User: The target is a putative chaperone protein from Escherichia coli.

Target sequence: MGQGDAMYELGKYYLTNNDDPENNAEAIQWLTGAAQRGRIEAIFLLAEMYLYGTKDIAKDENHALHWYEKATRLGSTEAQHQTAAMYAQGTGTKIDNKQAWMWLTIAGNNNPWIEKDALRCLMSEQDIQDAEQTAANCKRLLRI

Starting antibody Fv, numbered sequentially along each chain: VH: EVQLVESGGGLVQPKGSLKLSCAASGFTFSTYWMNWVRQAPGKGLEWVARIQNLQGLYVTYYADSVKDRFTISRDDSQSMLYLQMNNLKTEDTAMYYCVRFRPDYWGQGTSVTVSS VL: DIQMTQSPASLSASVGETVTITCRASGNIYRYVAWFQQKQGKSPQLLVYNTYFLADGVPSRFSGSGSGTQYSLKINSLQPEDFGSYYCQHYYIPPLTFGGGTKLEIK

Predicted structure:
């Protein structure tokens, strides 16, 4: 079991055994370590803590986007959909429909939060073309 | 204090129509996605419909059991959620709840009875 | 459509016991799971969202866990106020289906 895997399991243990207030702080520390090492599941838990806020972490949508973008670049389709939704809705960032369209194009599946056809109504043909070109370049460079 | 108050329920005959309302207060209604959920007497919970906010382009979703008969809508200026129910069936008999998404706050419900 | 299969349908337990309720999804729901408590004659109330996170005011004896298609709600050291009905719901891809419910009764 790799070091990131062990950190993730410890973070998960403290998150699910939270009858001691100190366990939330422990969960955050272990999950952060695992997330820094690229463990996708830890990235998602940590991002979700920042996105919603907890007793011990103030809501910080920009910080959540940082973690989702790490998972996105690692090829996570779930993260690509979340990142697209955050750009389309201005969550943790300024609204950027071209960035949202790019990640929707790369992910290739229906997004549970935004409809690609509805997003098209807010974009020019040039914006769509630019976003699709960027998606093609990004897939090649990241090998995703 | 978050409040969701449903109204418009009542007794209606099969194939009839009814419009439910939900008055929201205590939060910025326009930034939330909203749902209707129902519970038939003595039964479990059934999701009915969702409407997204302006940033979600007001996209709507429906359970198959109500698709093409029910219409969810909202008026953000009045902080109101609506459910237009047409061609009602006896199986639509239930308590109907207005629910704020992240499905975190539920109204008290309004009762709909569809009976000959 | 993703179906939620909740078990057990009913459960008897004594105050002080620990119980676990499970839900299985027919497809991956990526931790988008909520758990609700409903007392007789009342509206449901959120306990846990996104698998792990307690709603405001929910005691720490409640906890959620799971991934993929398997999810659980655990209640440590049952209190008299914990008896009632419990429901899971996924909120990934519509339809946002509920589990069939679990009635938790005092032994």
């Amino acid at each position: 079991m790799g070091q990131g895997d062990a950190m993730y399991e410890l973070g998960k243990y403290y998150l699910t055994n939270n009858d001691d207030p100190e366990n939330n702080a422990e969960a955050i520390q272990w999950l952060t370590g695992a997330a820094q090492r690229g463990r996708i599941e830890a990235i998602f838990l940590l991002a979700e803590m920042y996105l919603y806020g907890t007793k011990d972490i103030a809501k910080d949508e920009n910080h959540a986007l940082h973690w989702y973008e790490k998972a996105t670049r690692l090829g996570s389709t779930e993260a690509q959909h979340q990142t697209a939704a955050m750009y389309a809705q201005g969550t943790g960032t300024k609204i950027d429909n071209k960035q949202a369209w790019m990640w929707l194009t790369i992910a290739g599946n229906n997004n549970p939060w935004i409809e690609k056809d509805a997003l098209r109504c807010l974009m020019s043909e040039q914006d769509i073309q630019d976003a699709e070109q960027t998606a093609a370049n990004c897939k090649r460079l990241l090998r995703i | 204090e978050v409040q969701l108050v449903e109204s418009g329920g009542g007794l209606v005959q099969p194939k009839g129509s009814l419009k439910l309302s939900c008055a929201a207060s205590g939060f910025t209604f326009s930034t939330y996605w909203m749902n209707w959920v129902r519970q038939a007497p003595g039964k479990g919970l059934e999701w009915v419909a969702r409407i997204q906010n302006l940033q979600g382009l007001y996209v709507t979703y429906y359970a198959d059991s109500v698709k093409d008969r029910f219409t969810i809508s909202r008026d953000d200026s009045q902080s109101m959620l609506y459910l237009q129910m047409n061609n009602l069936k006896t199986e639509d008999t239930a308590m109907y709840y207005c629910v704020r998404f992240r499905p975190d706050y539920w109204g008290q419900g309004t009762s709909v009875t569809v009976s000959s | 459509d993703i179906q939620m299969t909740q078990s057990p349908a009913s459960l008897s337990a004594s105050v002080g016991e620990t119980v676990t309720i499970t839900c299985r999804a027919s497809g991956n729901i990526y931790r988008y799971v909520a758990w609700f408590q409903q007392k007789q004659g009342k509206s449901p109330q959120l306990l846990v969202y996104n698998t792990y996170f307690l709603a405001d005011g929910v005691p720490s004896r409640f906890s959620g866990s799971g991934s993929g298609t398997q999810y659980s709600l655990k209640i440590n050291s049952l209190q008299p106020e914990d008896f009632g009905s419990y429901y899971c719901q996924h909120y990934y891809i519509p339809p946002l289906t509920f589990g069939g419910g679990t009635k938790l009764e005092i032994k």

Advisor: All the structures and binding effects discussed here are predicted by computation, not measured.

User: The first step changes light Tyr52 to Phe and light Phe53 to Glu. The tyrosine rests against target Lys12, Leu15, Thr16 and Leu45, and the phenylalanine against target Glu48 and Met49. What happens?

Advisor: The modelled interface deteriorates sharply, and the antibody can no longer be placed reliably. A new carboxylate near target Glu48 could be repelled, though the lost hydroxyl may also matter. The starting design remains the reference.

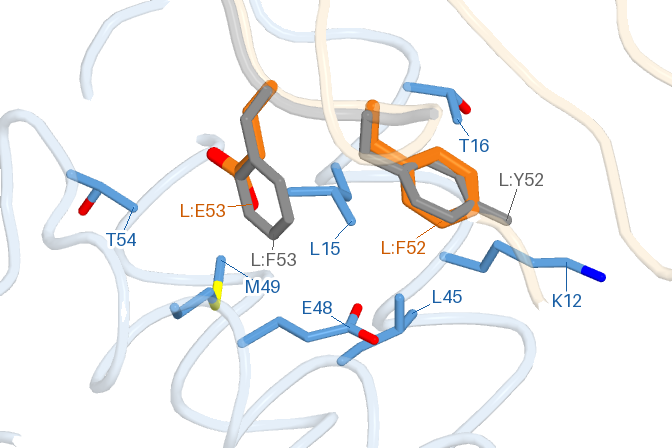
Light Tyr52 to Phe and Phe53 to Glu, laid onto the reference pose near target Leu15, Leu45, Glu48 and Met49, with old side chains gray, new ones orange and target residues blue. Here and below, any dashes link polar atoms that lie close in one sampled model; the text follows the consensus of the predictions, so the two can differ.

User: What about heavy Trp33 to Leu, light Asn50 to Val and light Phe53 to Met? Heavy Trp33 contacts target Trp113, while light Asn50 hydrogen-bonds to target Glu48 and touches target Tyr52.

Advisor: This variant is far inferior by the score and is dropped. Its placement is again uncertain. It gives up aromatic rings and a hydrogen-bonding amide together, so no single edit can be blamed.

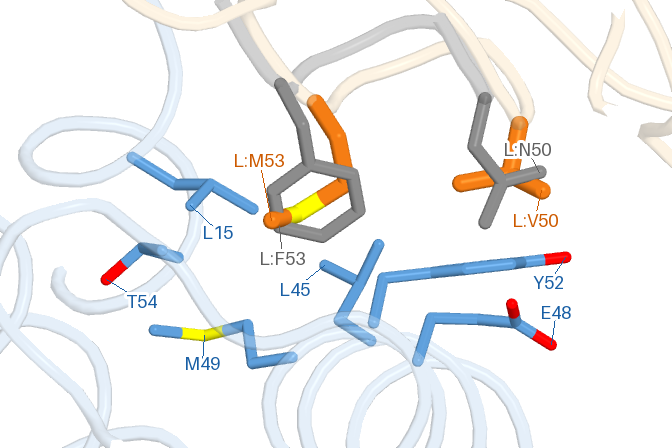
Light Phe53 to Met and Asn50 to Val, with target Glu48, Met49 and Tyr52.

User: And light Phe53 to Asn alone, at that contact with target Glu48 and Met49?

Advisor: It is predicted to bind much worse, with no dependable binding arrangement, so phenylalanine stays. This edit isolates the position: a broad nonpolar ring probably covers the methionine in a way a small amide cannot.

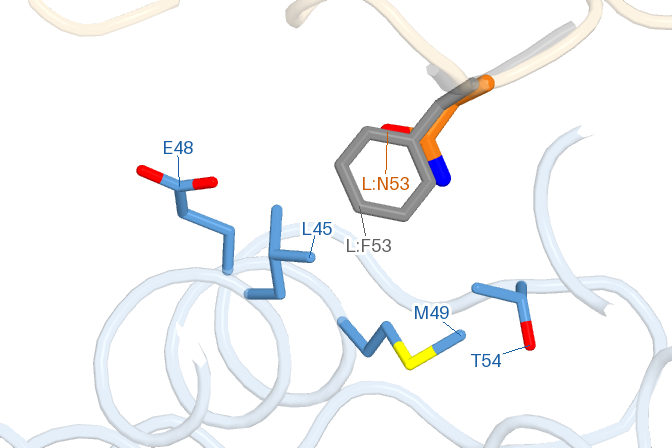
Light Phe53 to Asn, laid onto the reference pose beside target Leu45, Glu48 and Met49.

User: Heavy Gln55 lies against target Gln89. How does heavy Gln55 to Arg fare?

Advisor: The score is essentially unchanged, and the reference stands. Arginine keeps that contact and reaches target Ile95, but light Tyr32 loses its hydrogen bond to target Gln82. Gain and loss may cancel.

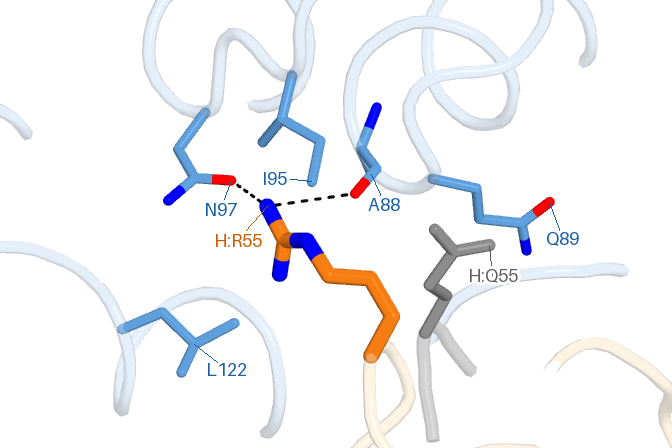
Heavy Gln55 to Arg, with target Gln89, Ile95 and Asn97.

User: Next is light Tyr32 to Arg. The tyrosine hydrogen-bonds to target Gln82 and leans on target Trp113.

Advisor: The modelled interface improves, making this the new reference. Arginine preserves both interactions and adds salt bridges to target Glu48 and Glu78, while light Phe53 gains contact with target Tyr52. A long, positively charged side chain seems to suit this acidic spot.

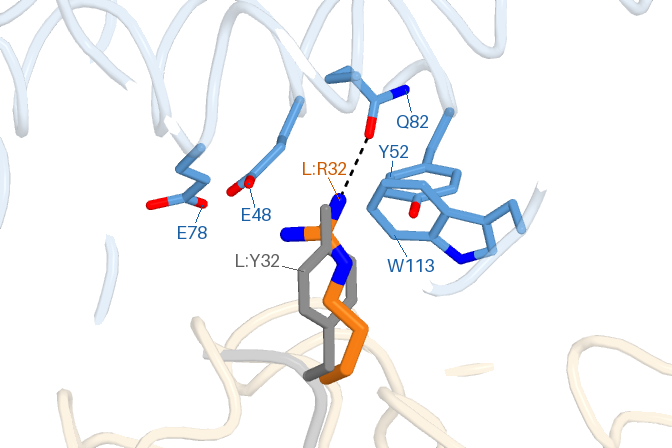
Light Tyr32 to Arg, with target Glu48, Glu78, Gln82 and Trp113.

User: Now take heavy Arg50 to His, light Arg31 to Thr and light Arg32 to Gln. Heavy Arg50 hydrogen-bonds to the backbone of target Pro112. Both light arginines pair with target Glu48 and Glu78, and light Arg31 also touches target Phe44.

Advisor: Predicted binding is much worse, so the arginines stay. The antibody shifts position: the histidine meets target Trp113, the threonine only grazes target Leu45, and the glutamine just brushes target Glu48. Removing both light-chain charges from the acidic patch is a plausible cause, although the lost backbone bond could contribute.

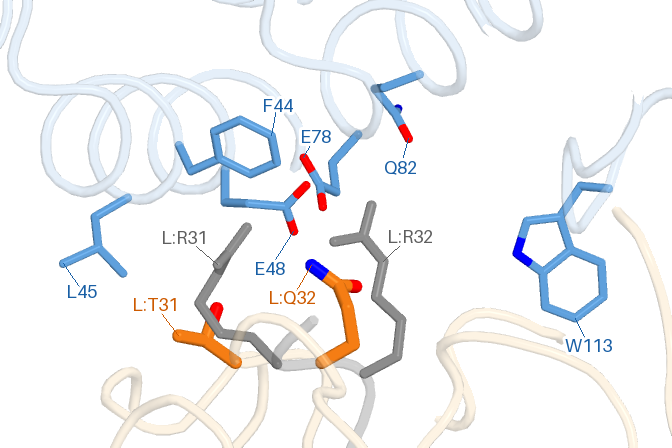
Light Arg32 to Gln and Arg31 to Thr, with target Phe44, Leu45, Glu48 and Glu78.

User: What about light Arg31 to Phe, at that same site, with light Tyr49 to Leu? That framework tyrosine contacts target Tyr52.

Advisor: The pair is superior by the score and joins the reference. Light Phe31 settles against target Glu41, Phe44 and Leu45, while the leucine has no consistent partner. Light Tyr30 gains target Phe44, and light Asn50 loses its hydrogen bond to target Glu48. With light Arg32 still supplying charge, nonpolar contact may be worth more at light 31, though neither edit is tested alone.

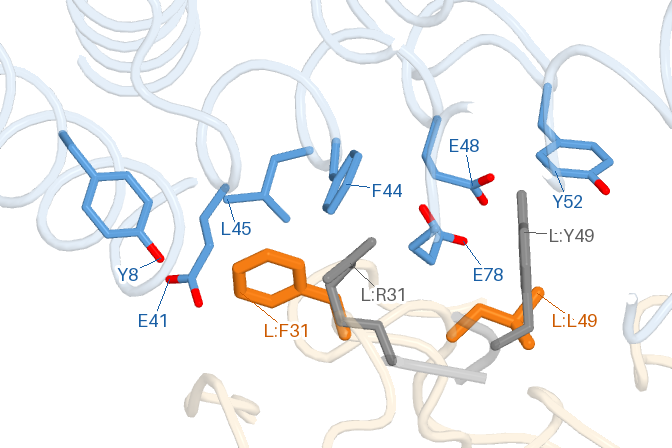
Light Arg31 to Phe and Tyr49 to Leu, with target Glu41, Phe44, Leu45 and Tyr52.

User: In this reference, heavy Arg102 forms a salt bridge with target Glu48 and touches target Tyr52. What does heavy Arg102 to Pro do?

Advisor: The modelled interface deteriorates greatly, and the edit is set aside. Proline retains the tyrosine contact but cannot form the salt bridge. That loss, or proline's constraint on the loop backbone, may be costly in this setting.

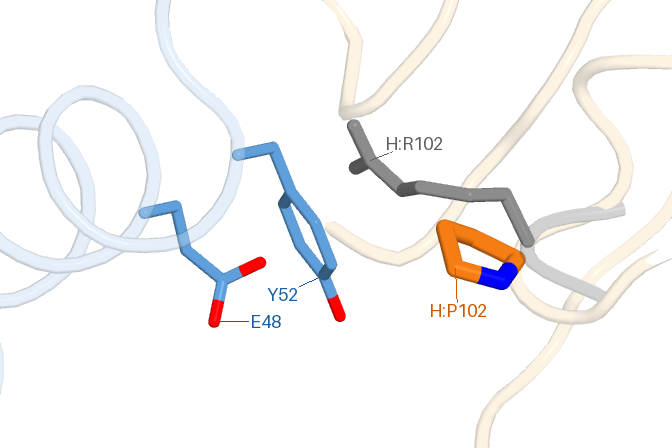
Heavy Arg102 to Pro, with target Glu48 and Tyr52.

User: Consider heavy Trp33 to Val, light Tyr30 to Asn and light Tyr92 to Trp. Heavy Trp33 touches target Trp113, light Tyr30 meets target Phe44 and Glu78, and light Tyr92 spans target Glu78, Pro112 and Trp113.

Advisor: By the score this is far inferior, and the reference holds. The valine loses steady contact, the asparagine stays by target Phe44 and hydrogen-bonds to Glu78, and the new tryptophan misses target Pro112. Light Arg32 also leaves target Trp113. Poorer coverage of that ring may explain the result, but the edits cannot be separated.

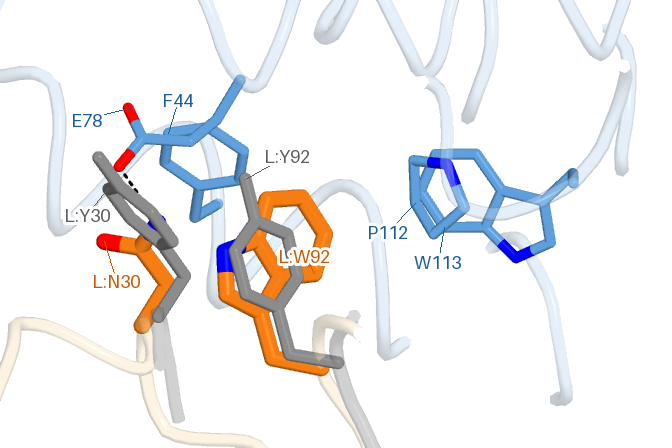
Light Tyr92 to Trp and Tyr30 to Asn, with target Phe44, Glu78, Pro112 and Trp113.

User: What if heavy Arg102 to Pro comes with light Phe31 to Tyr? The arginine pairs with target Glu48, and the phenylalanine covers target Glu41, Phe44 and Leu45.

Advisor: The variant is predicted to bind far worse and is not kept. The tyrosine preserves those contacts and adds hydrogen bonds to target Tyr8 and the Glu41 backbone. However, the heavy-chain salt bridge disappears, light Arg32 leaves target Trp113, and light Tyr92 leaves target Pro112. Proline alone already scores poorly in this background, so the tyrosine's own effect is unclear.

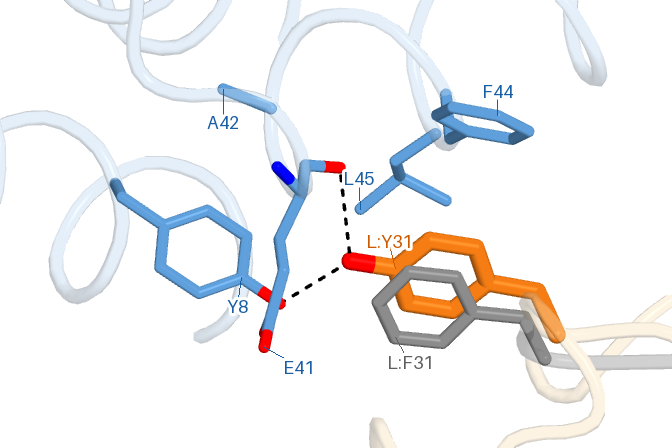
Light Phe31 to Tyr, with target Tyr8, Glu41, Phe44 and Leu45.

User: How about light Tyr30 to Arg with light Phe31 to Leu? Both rings touch target Phe44, and the tyrosine also reaches target Glu78.

Advisor: There is a steep deterioration in the modelled interface, so both rings stay. No trustworthy placement emerges to show new contacts. Aromatic coverage of target Phe44 may matter, but either edit could be responsible.

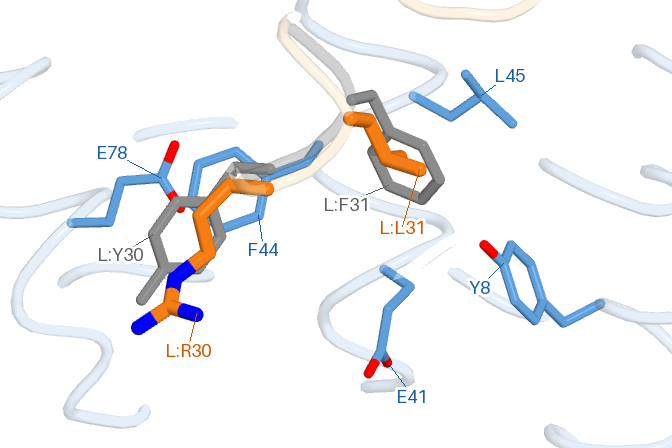
Light Phe31 to Leu and Tyr30 to Arg, with target Phe44, Leu45 and Glu78.

User: Now try heavy Leu57 to Ile, heavy Arg102 to Pro and light Ile29 to Val. The leucine touches target Ala118 and Leu122, the arginine meets target Glu48 and Tyr52, and light Ile29 has no regular target contact.

Advisor: This combination is predicted to bind better and becomes the reference. Heavy Ile57 keeps the leucine's partners, proline keeps only target Tyr52, and the valine stays off the target. Elsewhere, heavy Leu54 gains target Ala88 and Ala118, and heavy Trp33 reaches target Gln89 as heavy Gln55 leaves it. The branched isoleucine may help reseat the CDR-H2 loop, but no edit earns individual credit. The contacts do not explain why proline is tolerated now.

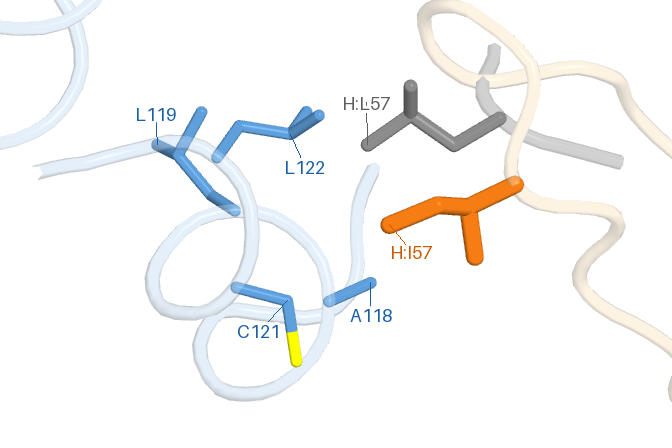
Heavy Leu57 to Ile, with target Ala118, Leu119 and Leu122.

User: Heavy Asp104 hydrogen-bonds to target Tyr52. What follows from heavy Asp104 to Arg?

Advisor: The modelled interface is about as good as before, and aspartate is retained. Arginine bonds to the backbone of target Gly53 instead, and heavy Tyr32 gains a hydrogen bond to target Lys59, while some side-chain contacts elsewhere lapse. The position seems to accept either charge.

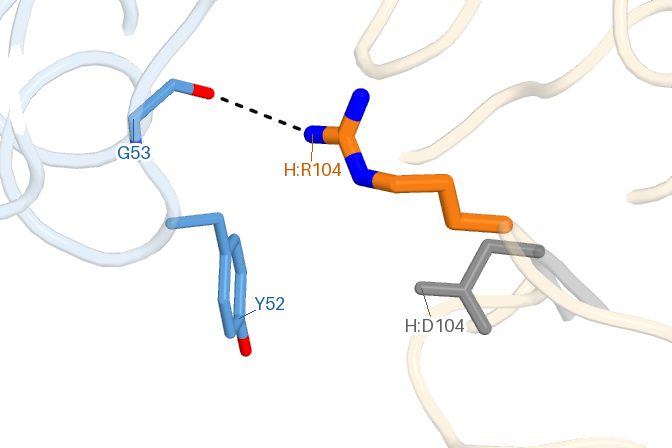
Heavy Asp104 to Arg, with target Tyr52 and Gly53.

User: And heavy Leu54 to Arg? The leucine nestles against target Ala88, Ala118 and Leu119.

Advisor: The result is far inferior by the score, so leucine stays. Arginine finds no stable contact, and neighboring heavy Gln55 loses target Leu122 and its hydrogen bond to target Asn97. This nonpolar patch probably cannot accommodate a long, charged side chain.

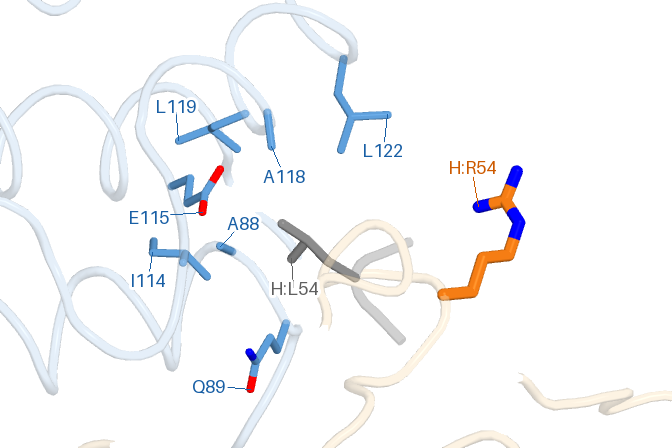
Heavy Leu54 to Arg, with target Ala88, Ala118 and Leu119.

User: Which design is best overall?

Advisor: It is the current reference, carrying heavy Leu57 to Ile and Arg102 to Pro, plus light Ile29 to Val, Arg31 to Phe, Tyr32 to Arg and Tyr49 to Leu. It is predicted to bind far better than the starting design, and its interface is modelled with confidence.

Final sequence: VH: EVQLVESGGGLVQPKGSLKLSCAASGFTFSTYWMNWVRQAPGKGLEWVARIQNLQGIYVTYYADSVKDRFTISRDDSQSMLYLQMNNLKTEDTAMYYCVRFPPDYWGQGTSVTVSS VL: DIQMTQSPASLSASVGETVTITCRASGNVYFRVAWFQQKQGKSPQLLVLNTYFLADGVPSRFSGSGSGTQYSLKINSLQPEDFGSYYCQHYYIPPLTFGGGTKLEIK

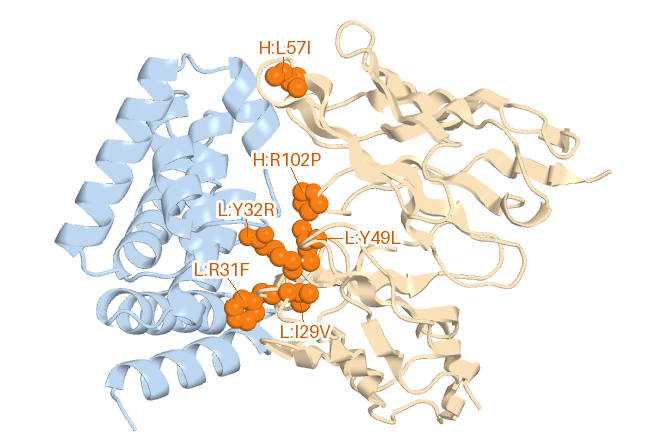
The whole final complex, with the target pale blue, the antibody pale orange and side chains that differ from the start as orange spheres.

User: What does this target want from a binder?

Advisor: The predictions favor nonpolar coverage around a well-placed positive charge. Light Arg32 supplies that charge, pairing with target Glu48 while engaging target Gln82 and Trp113. Rings at light 30 and 31 cover target Phe44, and light Tyr52 and Phe53 cover the surface around target Leu15, Leu45 and Met49. On the heavy chain, branched nonpolar side chains at 54 and 57 suit target Ala88, Ala118, Leu119 and Leu122.

Target Pro112 and Trp113 are held by heavy Trp33 and light Tyr92, with backbone hydrogen bonds from heavy Arg50 and Gln52. Heavy 55 and 104 appear more permissive.

The clearest things the predictions disfavor are a small polar residue at light 53 and arginine at heavy 54. Combined edits also warn against shrinking heavy Trp33 or removing the rings at light 30 and 31. Proline at heavy 102 is favored only in the company of heavy Ile57 and light Val29, so it should not be borrowed on its own.